# Design review: a minibinder against a Paenibacillus HPr domain-containing protein

The binder covered a mostly helical surface of an HPr domain-containing protein from Paenibacillus. On one side, a target helix presented a tryptophan among polar side chains. On the other, a loop serine led into a short helix bearing a hydrophobic patch of isoleucine, leucine, phenylalanine and valine.

Target sequence, possibly one domain of the protein: MQRTTQIGWEISKTANQFKSSCVLKFGTVAVDAKSILSVFVTLADQQQYELYVIGPDAEEAKRAMSDLFARYDLSYVIK

Starting binder, 85 residues: SRESPREFLERKDREAYPLLLELLRLERAFSAARRAGSPEAPRIRRQLVRLRRRIIRLLRGVNPTDPHIRAAIARLRAAPEADAQ

The two are predicted to dock like this:
Amino acid sequence: MQRTTQIGWEISKTANQFKSSCVLKFGTVAVDAKSILSVFVTLADQQQYELYVIGPDAEEAKRAMSDLFARYDLSYVIK
Amino acid sequence: SRESPREFLERKDREAYPLLLELLRLERAFSAARRAGSPEAPRIRRQLVRLRRRIIRLLRGVNPTDPHIRAAIARLRAAPEADAQ
């Protein structure tokens, strides 16, 4: 519970630092990574995540999100 | 004034953000107090129970029948004593 809460908060906080759109997909779920509510209710451990980033600062956003996912040892692919 | 579904979710998201941040802070504080044998641990546990109830009410206000929301509520209900693992 604490780990999932922390990861969800960090995802939303990090995504909100950027102007780019950030969509997080896992399984059949796609959520706006900037929405803490959507992330919190859908986030699950042991998923492979797909991160879609489009926008003017997309490269910075991808780097920040990649560092976050690596820090929490989450399995992911940048799209 | 009529609120669109998108505006409704944005408002709920703004309401949720400080609560989930506080949840994280209190979960960390409770874990640290437990490890230290602090007499503060029972007080922090009571704060967690109250906060989780508040978050559950917020989630029910969004969509009480949504399967993801129901699962999140179940996780919150199971958590207060489970933080004591």
């Amino acid at each position: 519970m604490q780990r999932t809460t922390q990861i969800g908060w960090e995802i939303s906080k990090t995504a909100n630092q950027f102007k780019s759109s950030c969509v997080l997909k896992f399984g059949t779920v796609a959520v706006d990574a900037k929405s803490i509510l959507s992330v919190f209710v859908t986030l699950a451990d042991q998923q492979q995540y797909e991160l879609y980033v489009i926008g003017p600062d997309a490269e910075e956003a991808k780097r920040a999100m990649s560092d976050l996912f690596a820090r929490y040892d989450l399995s992911y692919v940048i799209k | 004034s009529r609120e669109s579904p998108r505006e409704f979710l944005e408002r709920k998201d703004r309401e949720a953000y400080p609560l989930l941040l506080e949840l994280l802070r209190l979960e960390r504080a409770f874990s640290a107090a437990r490890r230290a044998g602090s007499p503060e641990a029972p007080r922090i546990r009571r704060q967690l129970v109250r906060l989780r109830r508040r978050i559950i009410r917020l989630l029910r206000g969004v969509n009480p029948t949504d399967p993801h929301i129901r699962a999140a509520i179940a996780r919150l209900r199971a958590a207060p004593e489970a933080d004591a693992q």

Every structure and effect on binding described here came from computation, not experiment.

In the starting design, binder helix 1 placed D13 against target S35 and the backbone of I36 and L37, while binder Y17, L20, L21 and L24 lay across target Q6, W9, I36 and F40. Binder helix 2 touched target L37, and helix 3 covered target F40, V41 and T42. Each mutant was made from, and compared with, the best design so far, called the template.

## Binder helix 1 along target W9 and L37

As a result of K12→Q, predicted affinity held. Lysine and glutamine alike only grazed target L37, so the charge at this helix 1 position appeared to matter little. The template kept K12.

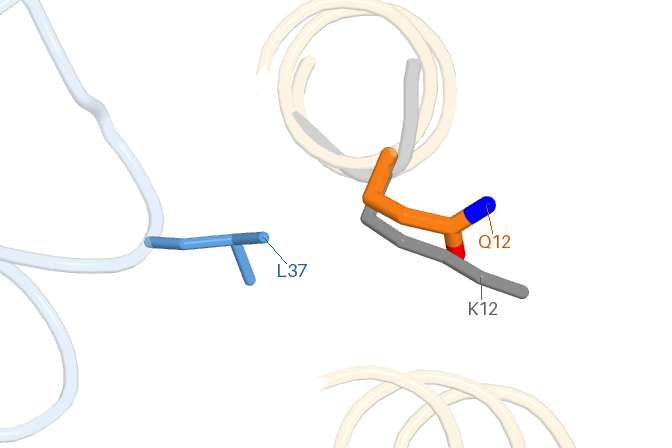
Binder K12→Q beside target L37, with the old side chain gray, the new one orange and target residues blue. In every panel, a dashed line is a polar contact in that particular model; the text goes by what most predictions agree on, which may be fewer bonds.

A16→F/Y17→Q in the binder strengthened predicted binding. A16 had touched only target L37, whereas phenylalanine spread over I36, L37 and F40. Binder Q17 stayed against target W9 but lacked the tyrosine's hydrogen bond to it and its contact with I36. Further along, binder L20 gained target T5 and W9, and binder L24 gained T5. Fuller coverage of the hydrophobic patch was a plausible cause, though neither substitution was tested alone. The pair became part of the template.

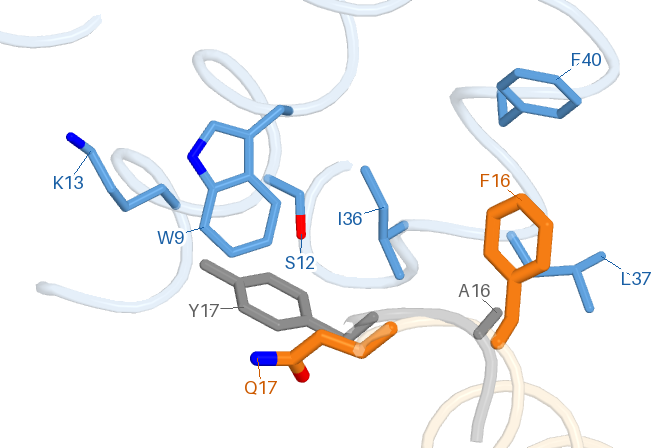
Binder A16→F/Y17→Q with target W9, I36, L37 and F40.

L24→Y was predicted to make a looser binder than the template. Leucine had rested against target T5, Q6 and W9, while tyrosine kept only Q6. The long, flat ring probably fitted this stretch of target helix less well than a branched aliphatic chain, and L24 stayed.

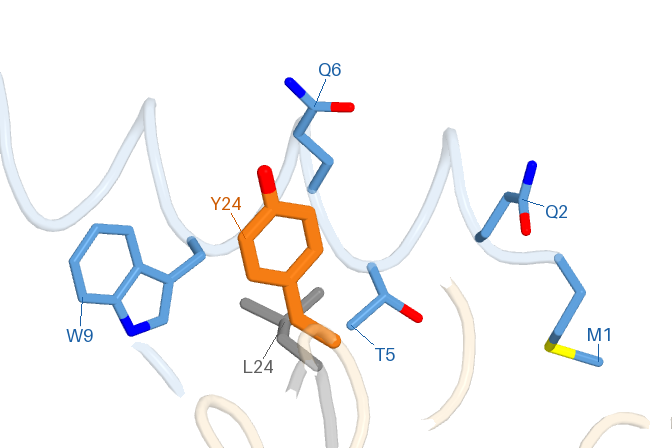
Binder L24→Y with target Q2, T5, Q6 and W9.

For Q17→G, the computed binding call was about even with the template. Glutamine had leaned on target W9, but glycine scarcely reached W9 or I36, and binder L20 also lost W9. These particular contacts apparently contributed little. Q17 was retained.

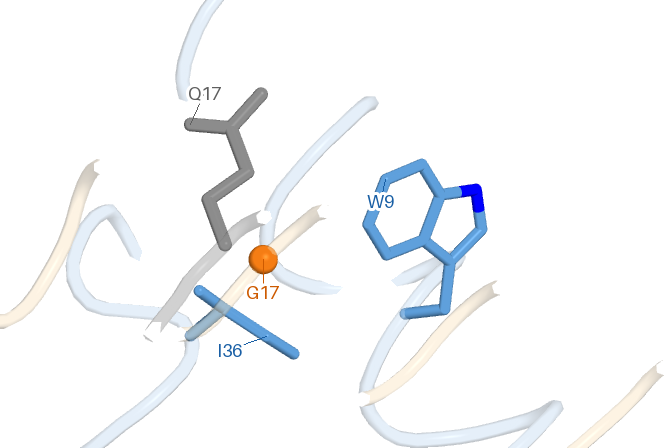
Binder Q17→G with target W9 and I36.

## Target S35 and the helix that follows it

D13→E seemed to leave predicted affinity intact. Aspartate had sat against target S35, hydrogen bonding to it and to the backbone of I36 and L37. Glutamate kept all of this except the L37 bond. Backbone NH groups are exposed at the start of a helix, and either carboxylate could plausibly cap them. The template kept D13.

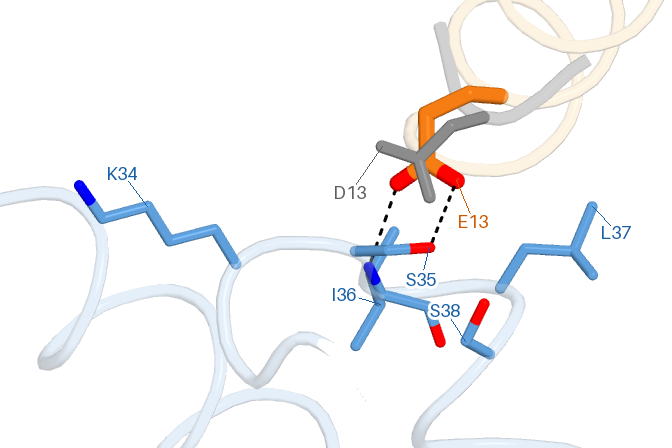
Binder D13→E with target S35, I36 and L37.

The short version for D13→R was far worse predicted binding. The mutant could not be placed reliably on the target, so its contacts were unknown, and it was dropped. Arginine's side chain cannot accept the hydrogen bonds that aspartate and glutamate did, and its bulk and positive charge probably suited the start of the target helix poorly.

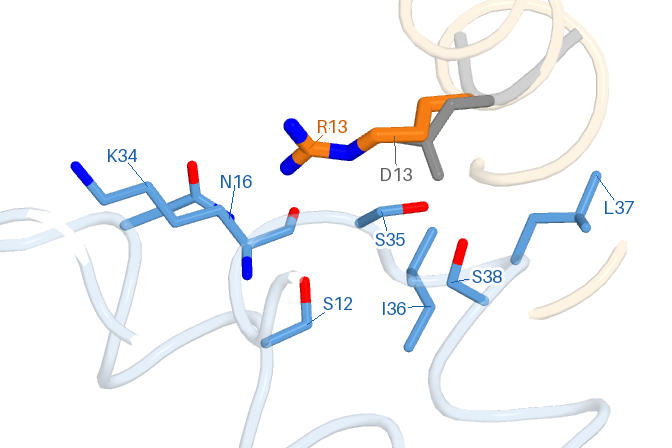
Binder D13→R, laid onto the template's pose, with target K34, S35, I36 and L37.

As a result of L24→Q/I69→V/R75→Y, predicted affinity fell sharply, and no dependable complex emerged. In the template, binder L24 had covered target T5, Q6 and W9, while on binder helix 3, I69 had touched target V41 and R75 had bonded to the target F40 backbone. The mutant made the first polar, shortened the second and removed the guanidinium of the third. Any of these could have contributed, and none was kept.

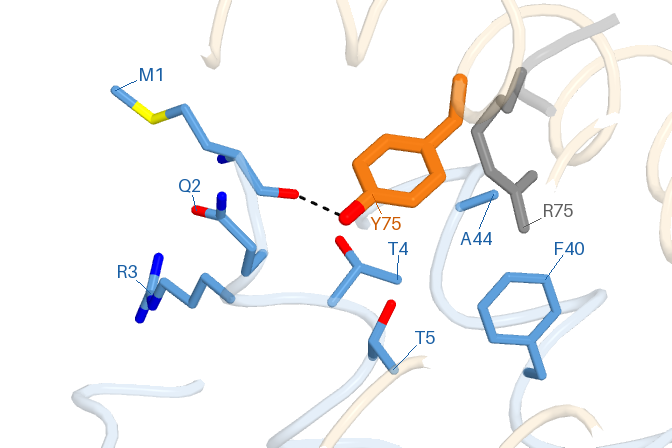
Binder R75→Y with target M1, T5, F40 and A44.

D13→S/I69→Q in the binder greatly weakened modelled binding and left its placement uncertain. Serine lacked the charge and reach that aspartate had brought to target S35 and the adjoining backbone, and glutamine put a polar amide where isoleucine had met target V41. The two effects could not be separated, and the template stood.

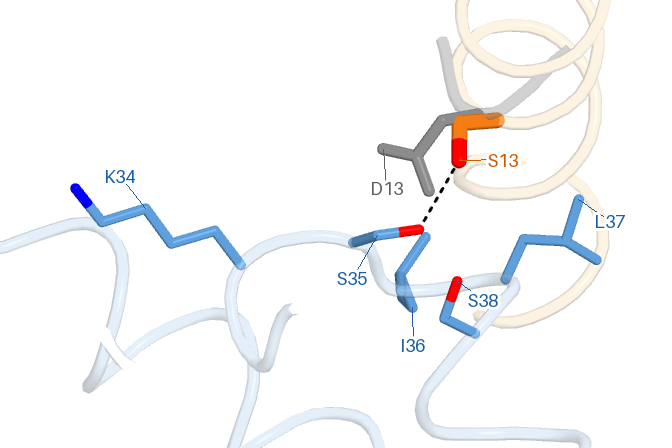
Binder D13→S with target S35, I36 and L37.

L20→M/A72→D was predicted to make a much looser binder, with no trustworthy bound arrangement. Binder L20 had lain among target T5, W9, I36 and F40, and binder A72 against target V41. Burying a carboxylate beside that valine would probably be costly, although the more flexible methionine may also have played a part. Both were discarded.

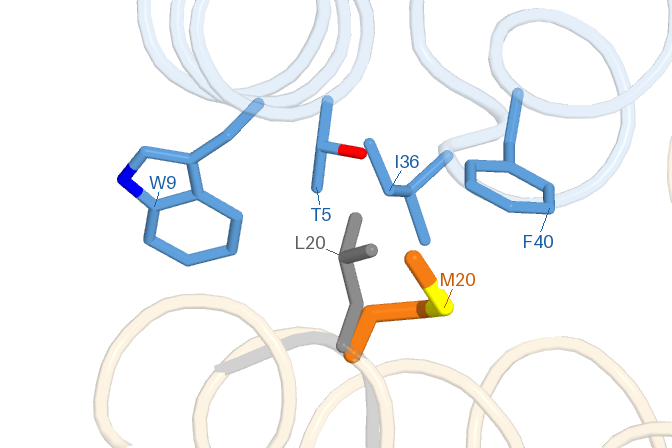
Binder L20→M, laid onto the template's pose, with target T5, W9, I36 and F40.

## Around target L37 and F40

For L58→F, the computed binding call was an improvement on the template. On binder helix 2, leucine had only brushed target L37, and phenylalanine made no consistent target contact in this mutant. Elsewhere, binder L23 gained packing with target T5, binder E27 gained a hydrogen bond to T5, and binder V62 took over from L59 against target L37. The ring may have acted indirectly by adjusting how the binder's helices sat together. F58 was carried forward.

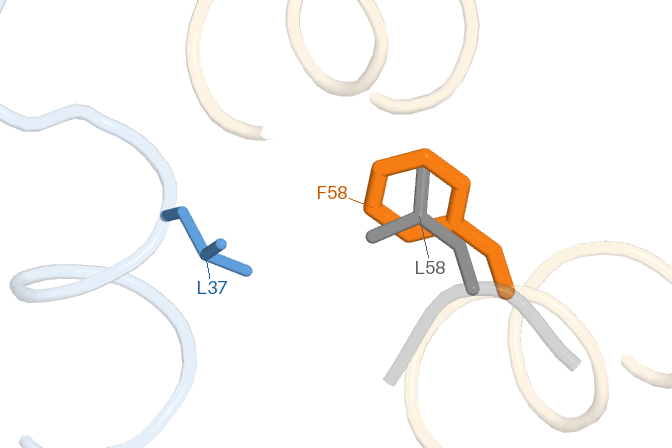
Binder L58→F with target L37.

D13→R/L76→Q seemed to diminish predicted affinity severely, and the complex could not be modelled with confidence. The mutant removed both the carboxylate at target S35 and the helix 3 leucine against target F40. Because D13→R alone had already caused a large loss, this said little about binder position 76. Neither substitution was kept.

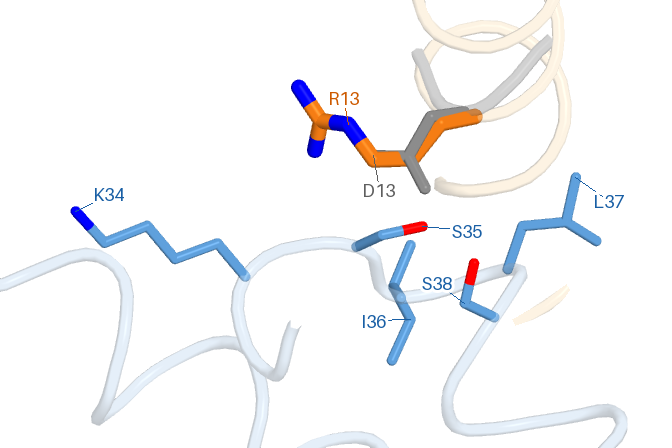
Binder D13→R, laid onto the template's pose, with target S35, I36, L37 and S38.

The short version for P80→D was better predicted binding. Neither residue at this helix 3 position made lasting contact with the target, so the contacts did not explain the gain. Replacing proline may have steadied the helix. D80 joined the template.

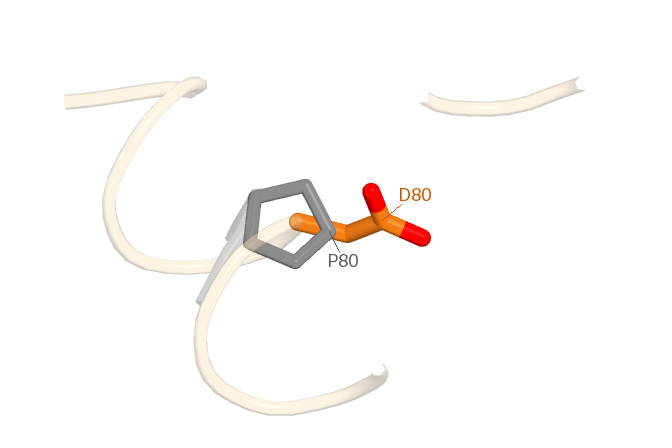
Binder P80→D, with no target residue close enough to be drawn.

As a result of R75→A, predicted affinity decreased. In this template, arginine had hydrogen bonded to the backbone of target F40 and V41, whereas alanine only skimmed target M1 and A44. Arginine suits the free carbonyls at the end of a helix, and a new contact between binder L76 and target M1 apparently did not make up for its loss. R75 stayed.

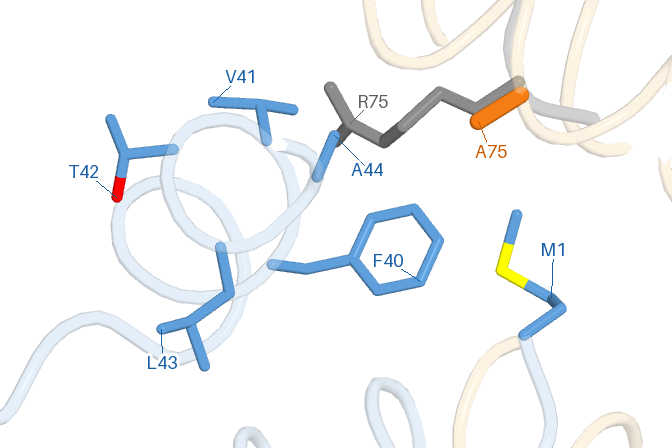
Binder R75→A with target M1, F40, V41 and A44.

## Binder helices 1 and 3, from rim to centre

L9→K in the binder left predicted binding about as it was. Neither side chain, early in helix 1, engaged the target consistently, and a new contact between binder H68 and target V29 brought no evident benefit. The template kept L9.

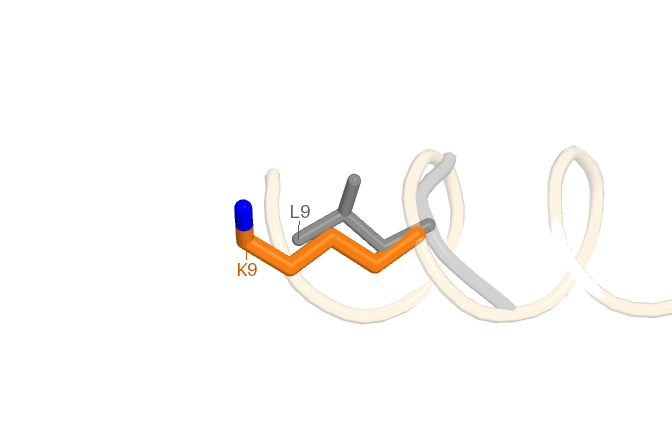
Binder L9→K, with no target residue near enough to appear.

D13→G/F16→W/Q17→E was predicted to make a far looser binder. Glycine gave up the hydrogen bonds to target S35, I36 and L37 and hardly reached L37 at all. Tryptophan still covered target I36, L37 and F40, while position 17 shifted from target W9 to I36. Binder L20, H68 and L76 also lost target T5, V41 and F40, respectively. Loss of the carboxylate fitted the earlier results at position 13, but the larger ring or the new charge could have shared the blame. The mutant was set aside.

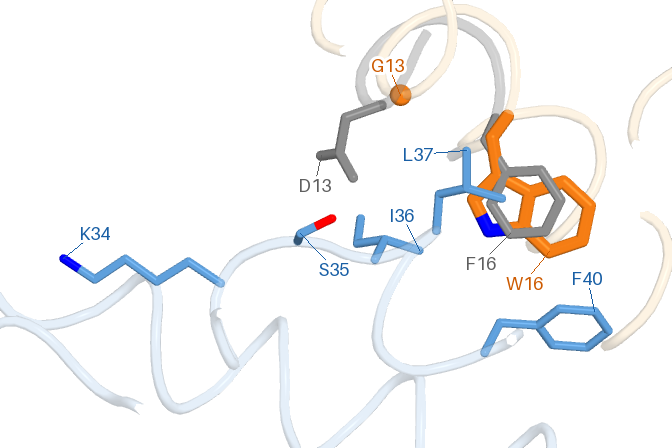
Binder D13→G/F16→W with target S35, I36, L37 and F40.

For L24→A/H68→L, the computed binding call was weaker than the template. Alanine kept target T5 but lost Q6 and W9, and position 68 traded target V41 and T42 for V29 on a target strand. Thinner packing from either binder helix could have accounted for the decline, and neither substitution was retained.

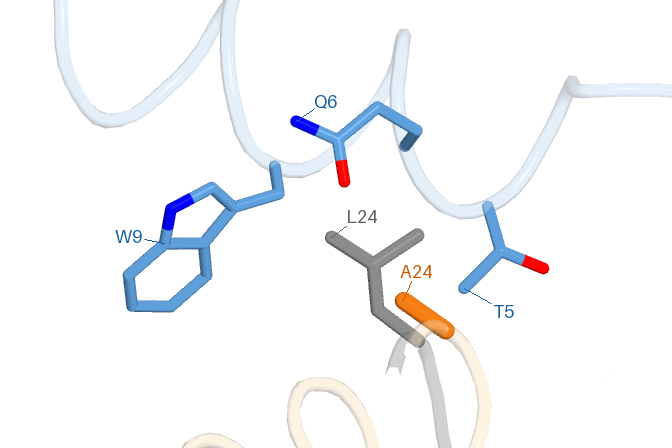
Binder L24→A with target T5, Q6 and W9.

I69→Y/A72→L seemed to diminish predicted affinity. Both positions still touched target V41, and leucine added F40. However, binder L23 lost target F40, and binder R75 lost its bonds to the target F40 and V41 backbone. The added bulk may have pushed helix 3 out of position. The template was unchanged.

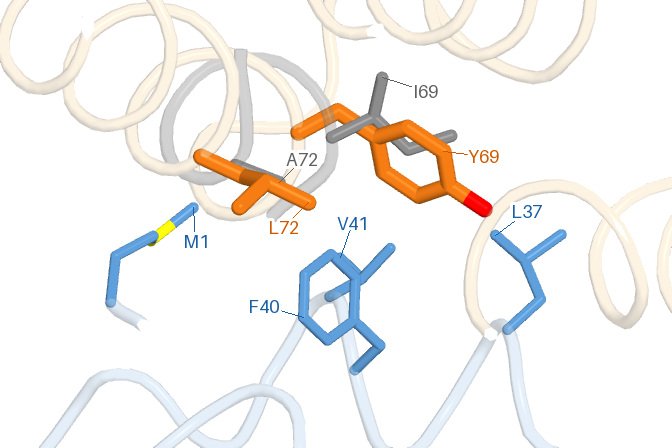
Binder I69→Y/A72→L with target L37, F40 and V41.

The short version for F8→Y/L9→K/L20→V was better predicted binding. Position 8 had no regular target contact before or after, while K9 formed a salt bridge with target D32 where leucine had made no stable contact. Valine kept only target I36, giving up T5, W9 and F40, and binder D13 gained packing against I36. Since L9→K alone had been neutral and had formed no such bridge, its partners appeared to matter. The smaller valine may have let helix 1 settle differently, but no mutant isolated that effect. All three were kept.

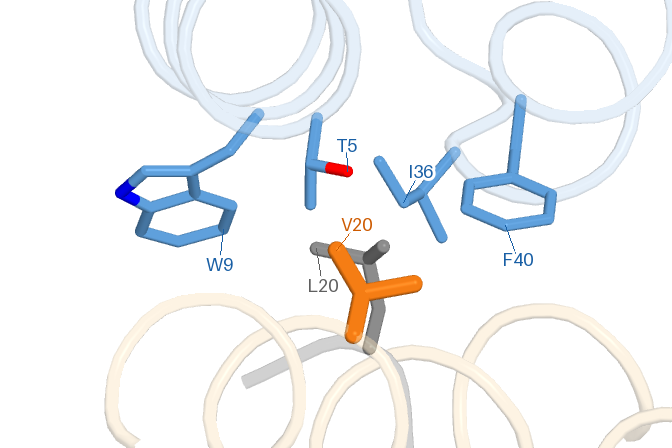
Binder L20→V with target T5, W9, I36 and F40.

## The whole interface

That mutant was the best design overall, carrying F8→Y/L9→K/A16→F/Y17→Q/L20→V/L58→F/P80→D. It was predicted to bind far better than the start, with a confidently modelled interface.

Final binder: SRESPREYKERKDREFQPLVLELLRLERAFSAARRAGSPEAPRIRRQLVRLRRRIIRFLRGVNPTDPHIRAAIARLRAADEADAQ

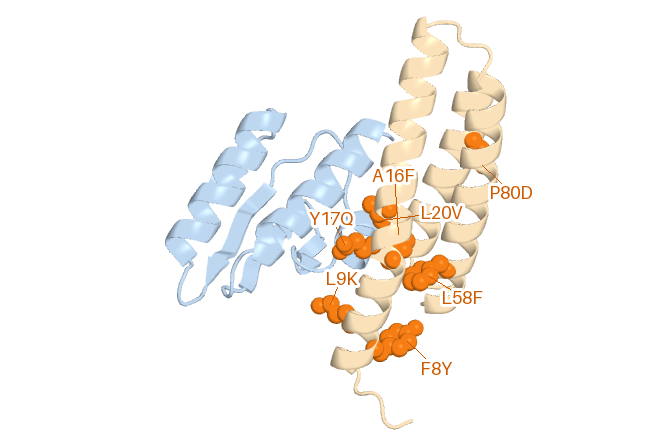
The final complex, with the target pale blue, the binder pale orange and side chains that differ from the start as orange spheres.

On binder helix 1, the predictions favored a carboxylate at position 13, either aspartate or glutamate, facing target S35 and the adjoining backbone. Every mutant without one fared far worse, though only arginine was tested alone. They also favored leucine at 24 against target T5 and Q6 and, as part of a pair, phenylalanine at 16 over target I36, L37 and F40. Lysine at 9 reached target D32 only in company with binder Y8 and V20. Binder positions 12 and 17 tolerated the single substitutions tried.

On binder helix 3, the predictions favored arginine at 75 for bonding to the target backbone, with binder H68, I69 and a small A72 around target V41 and binder L76 on target F40. Binder F58, which joined V62 against target L37 in the final complex, and D80 each helped without steady target contact when introduced, so supporting positions also deserved attention. The predictions disfavored arginine at binder position 13, tyrosine at 24 and alanine at 75. Less certainly, because the evidence came from combined substitutions, they also disfavored a small or polar residue at 24 and added bulk, polarity or charge facing target V41.